# Interface mutations in a minibinder against a DUF6968 protein

## Starting design

The starting design was a helical, 72-residue minibinder set against strands, loops and a helix of a DUF6968 domain-containing protein from Hyphomicrobiales.

Target: MDQPFVSRTFVVGEQEVVCQFQRPVPRDHDYRCDCQIAFPSRKRAFHGFGIDEVQALLHAMQNAHADILVSDEYQNQGLMWLDMRELGLPLAGGLSTEDFLKSLRNSR

Starting binder: SLKDVFKEVEAKGAVTKDEGIELLEKVGALESKKLFEEAFDKRLKIIGAKDKVNVKDFAVVYNMYREMVENQ

Folding the sequences together gives this model.
């Protein structure tokens, strides 16, 4: 079994949502960071791509964060990190969580 | 190299979709013109830009494009 490079566990009710990132690996032209999110009823897989390991990991975290924020678990079931609605992950373009959520509400 | 593409985008200040395509084609890093155009257009809409992205937003476009390719 591959052990993740870094991970974070979120809580929704009495269930856990585990987000795991693999160590970024080189590809032909860039680096790829694999991410998996284990929601209670489904698994989601994403990648981050960048010109080095750091950029690939950053992009993977941004993609995972956005996917969690739009999820039913976050929107409707009270998903939290350490009892906070702020999940402590980055967003593309340096958006705050509040600005991202405002944008999401306006586009729904 | 892809690094040279990013350096050129930064040197230009900002690039259009077609300029980005040309740069990626030059280094052999463009697998799908269509998916790159889609990613570029999505980013333009999000940031409210007419036709150009700087190097920071180009990185976001490239990441989105590569994920689209990977999920094809």

All structures and outcomes described here are unverified computational predictions, not measurements.

Binder helix 4 made most of the contacts, meeting target D30, R32, H47, F49, H59, A92 and G93. Binder helix 1 lay against target loop residues H29, D30 and I51, and a binder loop also met H29. Each design was compared with the parent sequence, the best obtained up to that point. Mutations always refer to the binder.

## F6R + Y62N + E70G

In helix 1, F6 rested on target I51. In helix 4, Y62 hydrogen-bonded to target D30, while E70 formed a salt bridge with target R32 and contacted H47 and F49. In this binder, the mutations sharply reduced predicted binding. No reliable pose emerged, perhaps because three contacting side chains were replaced together.

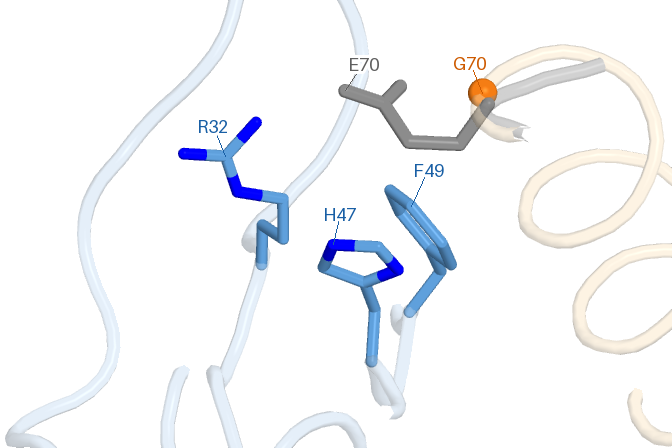
E70G laid onto the parent's pose, with the old side chain gray, the new residue orange, and target R32, H47 and F49 blue. The close-ups each come from a single predicted structure, whose polar contacts are dashed; the text follows the consensus of the predictions, so the two can differ.

## R43M + E70N

R43, in helix 3, grazed target A92 and G93, and E70 paired with target R32. The design's computed binding was about on par with the parent's. N70 hydrogen-bonded to target H47, binder I46 gained contact with target L95, and binder V60 left target A92. The gains may have offset the lost salt bridge.

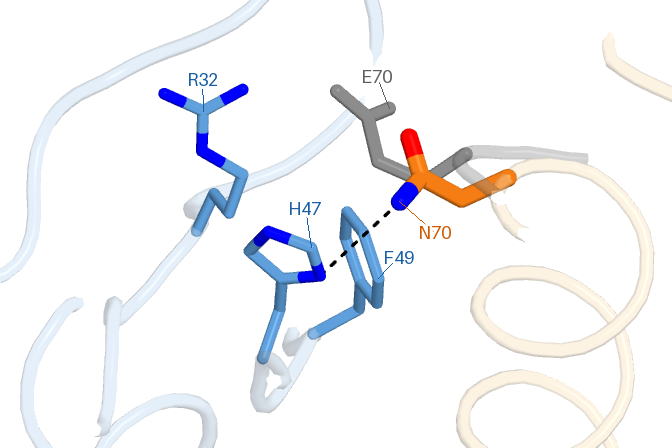
E70N beside target R32, H47 and F49.

## G28K + K56E + A59N

Loop residue G28 hydrogen-bonded through its backbone to target H29. In helix 4, K56 lay against target G93, and A59 brushed target Q55 and H59. For this variant, the interface was predicted to bind far worse. The backbone bond survived, E56 only skimmed the target, and N59 gained a hydrogen bond to target Q55. These contacts did not explain so large a loss.

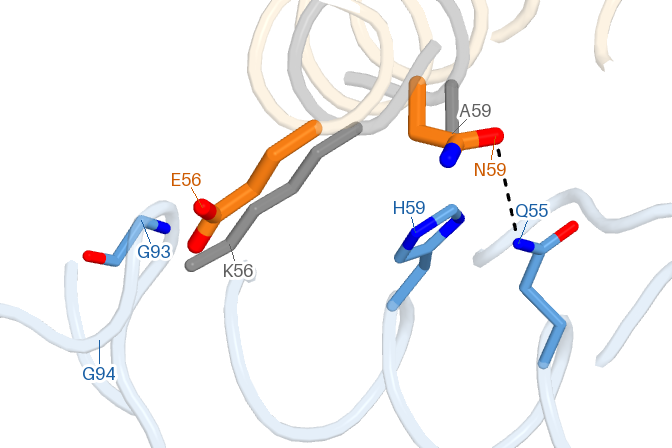
A59N and K56E with target Q55, H59, G93 and G94.

## G28K + E31D + K33E

G28 bonded to target H29, whereas loop residue E31 and helix 3 residue K33 had no stable target contacts. The mutations reduced modelled binding. K28 kept the backbone bond, but binder R66 and E70 lost their salt bridges, suggesting an indirect effect on helix 4.

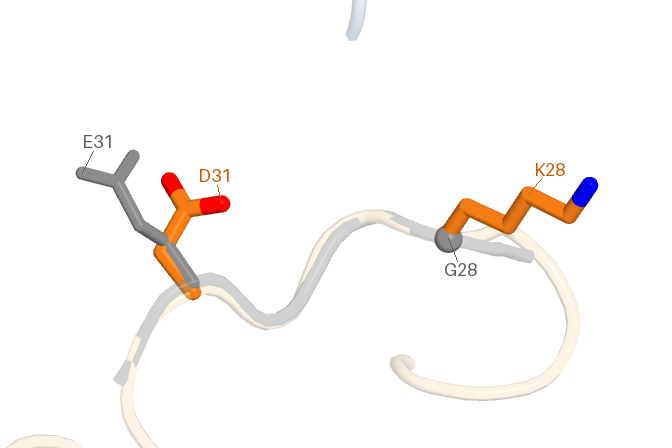
G28K and E31D, with no target residue close enough to show.

## R66L + E70D

R66, in helix 4, formed a salt bridge with target D30 and leaned on F49, while E70 paired with target R32. Predicted binding was far weaker than that of the parent sequence. The binder could not be placed reliably. Leucine cannot pair with a charge and aspartate has less reach than glutamate, so both bridges may have suffered.

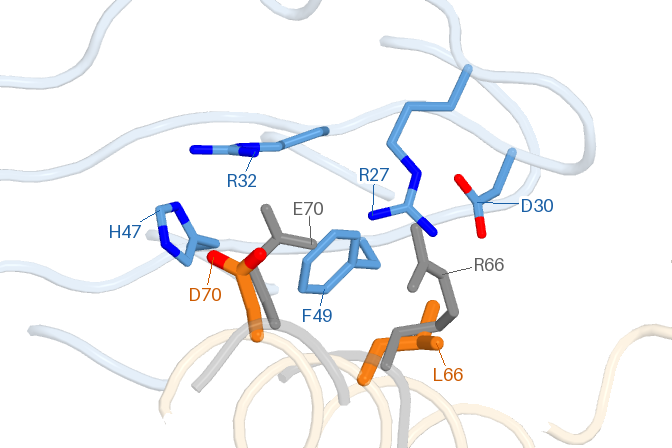
E70D and R66L with target R27, D30, R32, H47 and F49.

## F6W + E70K

F6 contacted target I51, and E70 complemented the positive charge of target R32. The resulting interface was expected to bind worse. W6 retained its contact, but K70 brought a like charge near target R32. Repulsion was a plausible cause, although the bulkier tryptophan could also have contributed.

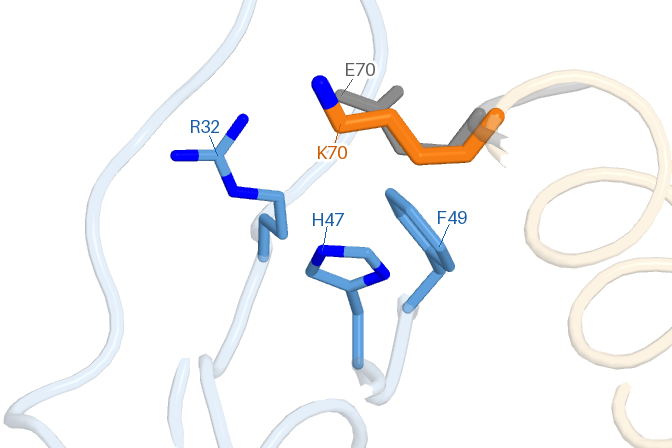
E70K beside target R32, H47 and F49.

## L2A + R66N + E67K

L2, in helix 1, nestled against target H29, D30 and I51. R66 paired with target D30, and its neighbour E67 hydrogen-bonded to the backbone and side chain of target H47. Together, the mutations lowered predicted binding. A2 made a backbone hydrogen bond with target H29, N66 bonded to target R27, and binder N63 bonded to target N63. These apparently could not replace the lost packing, salt bridge and H47 bonds.

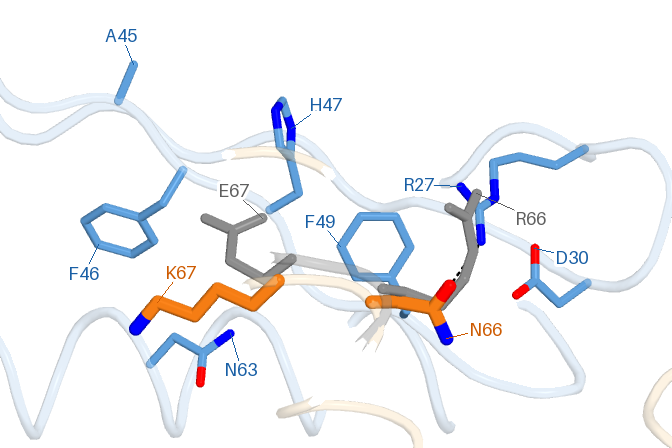
E67K and R66N with target residues including R27, D30, H47 and F49.

## A29T + R43M + E70Q

Loop residue A29 touched target H29, R43 skimmed target A92 and G93, and E70 bridged to target R32. Modelled binding roughly matched the parent's. Q70 still contacted target H47, but its salt bridge disappeared, as did the contacts of binder L2 and G28 with the target's H29 loop. Binder I46 again met target L95, possibly a compensation linked to R43M.

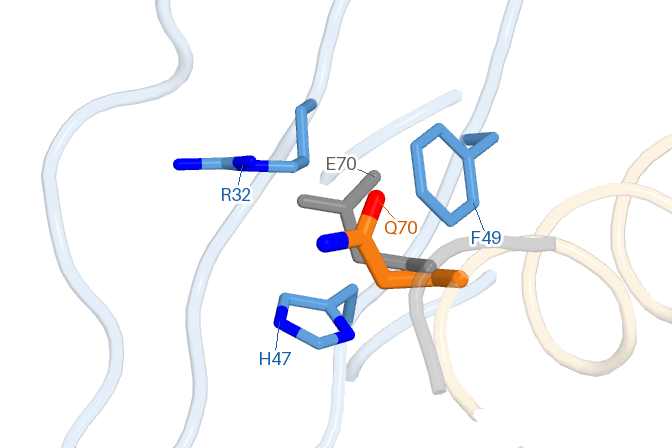
E70Q beside target R32, H47 and F49.

## V60I + R66K

In helix 4, V60 sat against target A92, and R66 engaged target D30 and F49. For this variant, the interface was predicted to bind better, and it became the parent sequence. Both positions kept their partners. Isoleucine may have filled the space more fully, or lysine may have suited the salt bridge better, but neither was tested alone.

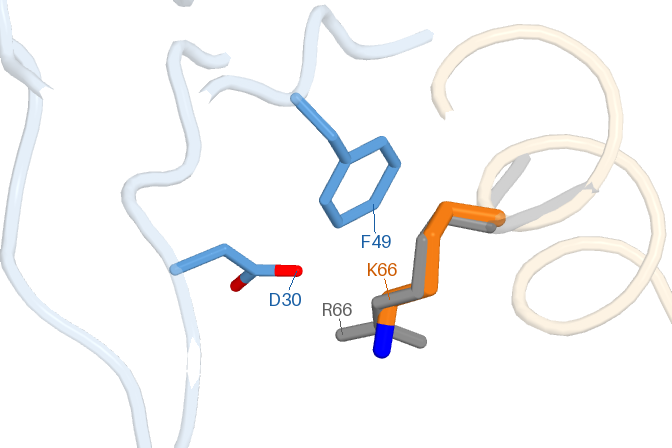
R66K beside target D30 and F49.

## A59S + E67W

A59 lightly touched target Q55 and H59, while E67 contacted target F46 and hydrogen-bonded to H47. The pair greatly reduced computed binding and left the pose uncertain. Tryptophan lacks glutamate's hydrogen-bond acceptors, which probably compromised the link to target H47.

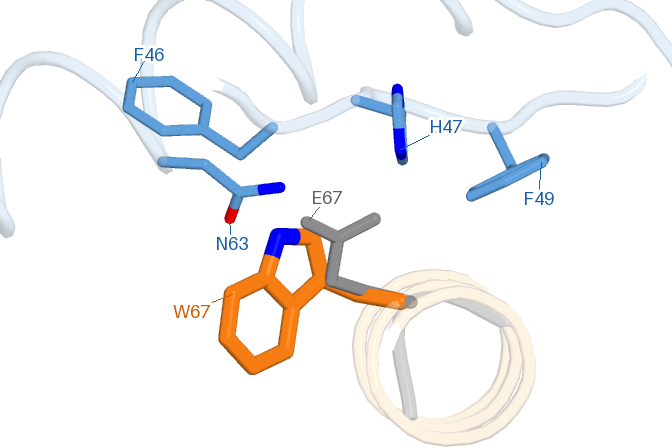
E67W with target F46, H47, F49 and N63.

## L2R + N63R + K66W

L2 rested on target H29, D30 and I51. Binder N63 hydrogen-bonded to the backbone of target F49 and contacted H59, while K66 paired with target D30. The design's expected binding was far weaker than the parent's. No dependable pose was found. Crowding by larger side chains and loss of the charge pair were possible causes.

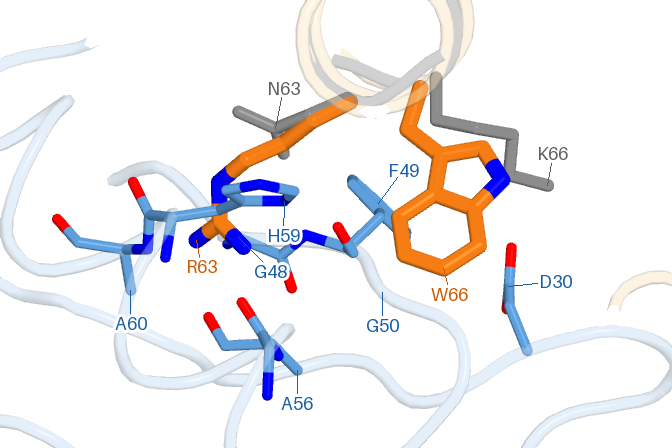
N63R and K66W laid onto the parent's pose, with target residues including D30, F49 and H59.

## V27I + K56E + M64N

V27, in helix 2, grazed target H29. K56 and M64, in helix 4, had no persistent target contacts in this parent. The modelled interface bound better, and all three mutations were carried forward. I27 still grazed target H29, E56 had no steady partner, and N64 only brushed target N63, so the contacts left the gain unexplained.

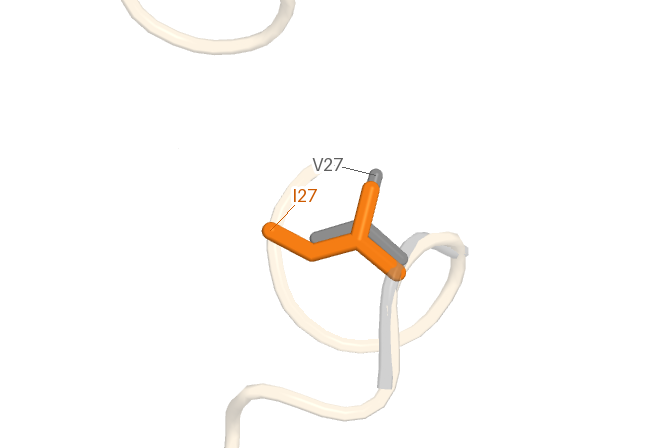
V27I, with no target residue near enough to draw.

## A59G + V69L

In helix 4, A59 skimmed target Q55 and H59, and V69 had no stable target contact. The mutations boosted predicted binding, and both joined the parent sequence. Contacts at these positions were essentially unchanged and offered no clear reason.

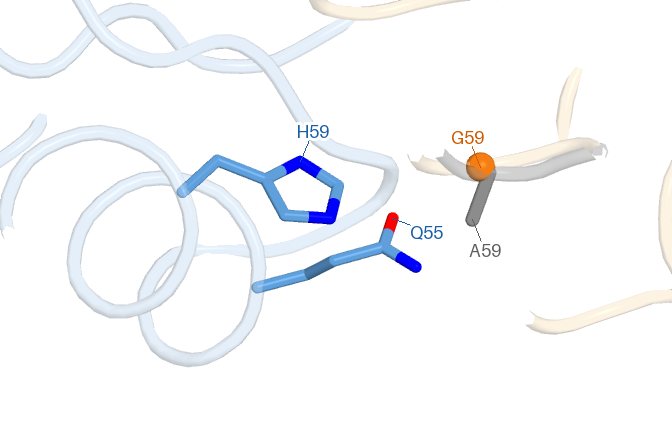
A59G beside target Q55 and H59.

## L2H + I27T + I60H

L2 lay against target H29, D30 and I51, I27 brushed target H29, and I60 contacted target A92. Computed binding was much weaker than that of the parent sequence. The pose was unresolved, but replacing three aliphatic side chains with more polar ones may have weakened packing.

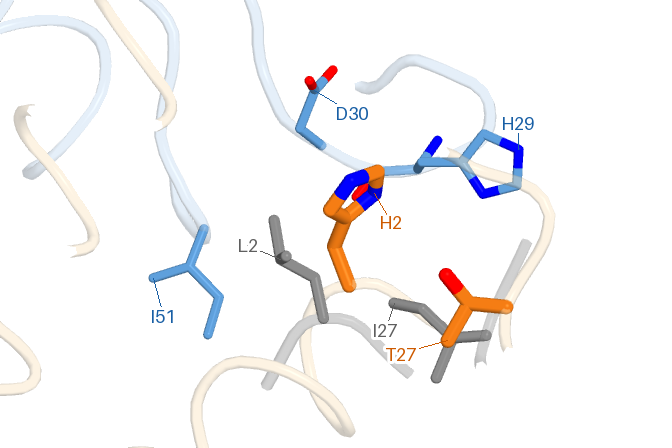
L2H and I27T with target H29, D30 and I51.

## R43Q + E67F

R43 lightly touched target A92 and G93, and E67 hydrogen-bonded to target H47. This interface was predicted to bind far worse. Q43 had no steady partner, F67 lay against target F46 and H47 without hydrogen bonds, and binder E70 lost its H47 contact. Aromatic packing appeared to be a poor substitute for the polar bonds.

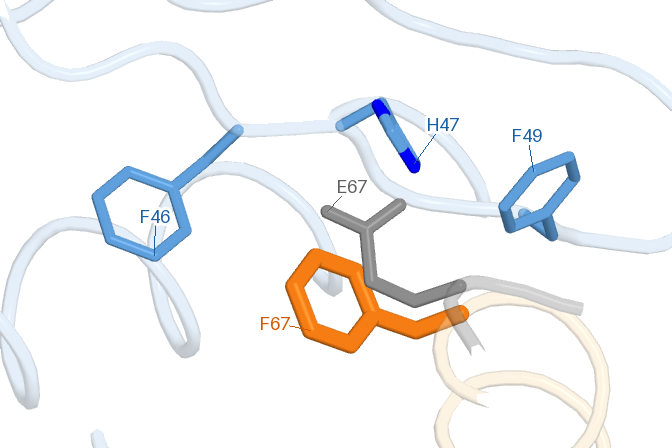
E67F beside target F46, H47 and F49.

## L2W + E67D

L2 fitted against target H29, D30 and I51, and E67 reached target H47. The mutations severely reduced modelled binding, and no trustworthy pose remained. Tryptophan may have been too large for the site, or aspartate too short despite keeping the charge.

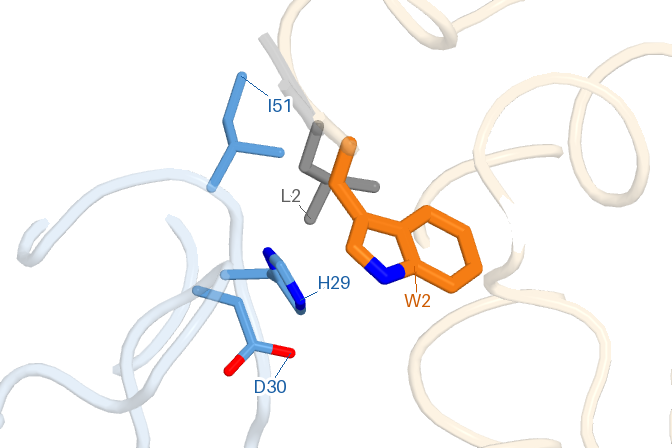
L2W beside target H29, D30 and I51.

## L2P + G59I + I60R

L2 contacted target H29, D30 and I51, G59 grazed target Q55 and H59, and I60 rested on target A92. Predicted binding fell far below the parent's. With the placement uncertain, possible causes included proline altering the start of helix 1 and larger side chains crowding helix 4 against the target.

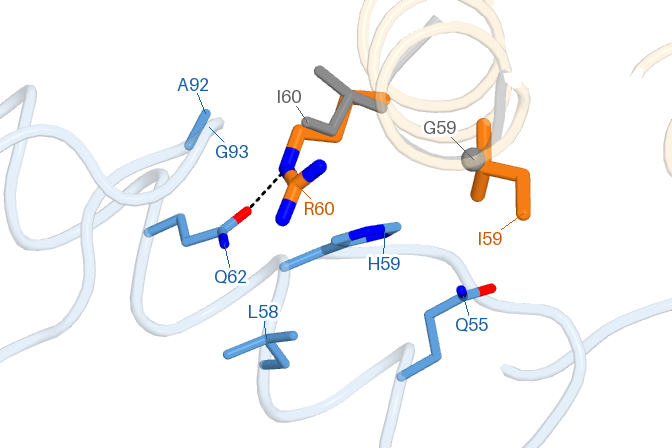
I60R and G59I with target Q55, L58, H59, Q62, A92 and G93.

## L2M + E67I

L2 touched target H29, D30 and I51, and E67 bonded to target H47. The variant's interface was expected to bind worse. M2 lacked the contact with target D30, I67 traded the H47 bonds for packing against target F49, and binder G28 lost its backbone bond. A new salt bridge from binder E70 to target R27 apparently did not compensate.

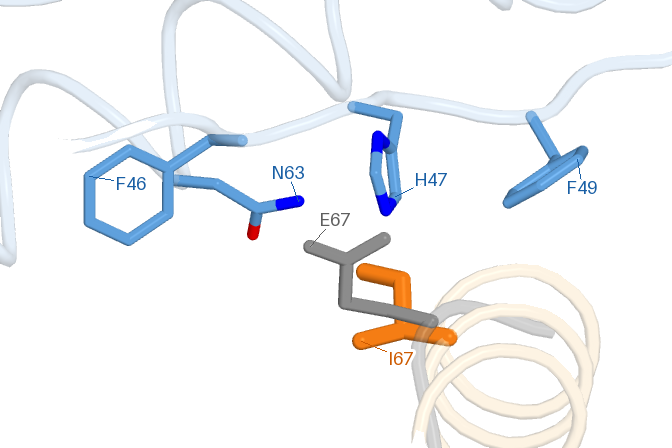
E67I with target F46, H47, F49 and N63.

## Final design and target preferences

The best design carried V27I + K56E + A59G + V60I + M64N + R66K + V69L. It had a confidently modelled interface and was predicted to bind far better than the starting design.

Final binder: SLKDVFKEVEAKGAVTKDEGIELLEKIGALESKKLFEEAFDKRLKIIGAKDKVNVEDFGIVYNNYKEMLENQ

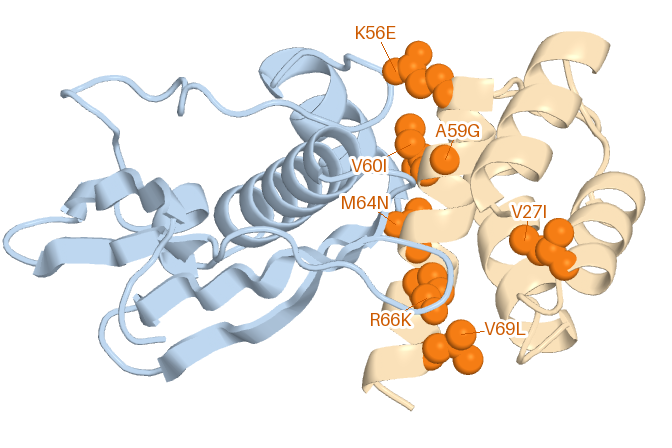
The final complex, with the target pale blue, the binder pale orange and the mutated side chains as orange spheres.

The predictions favored a polar face on binder helix 4: Y62 and a positive residue at 66 for target D30, N63 for the backbone of target F49, and glutamate at 67 for target H47. Every design that replaced E67 or removed the charge at 66 lost predicted binding, although each carried other mutations. At position 70, facing target R32, glutamate was retained, and neutral amides were tolerated alongside R43M.

Around this face, the predictions favored hydrophobic packing, with L2 and F6 against target I51 and I60 against target A92, together with glycine at binder positions 28 and 59. They disfavored combinations that replaced L2, enlarged residue 59, put polar or charged residues at 60, or placed a positive charge at 70.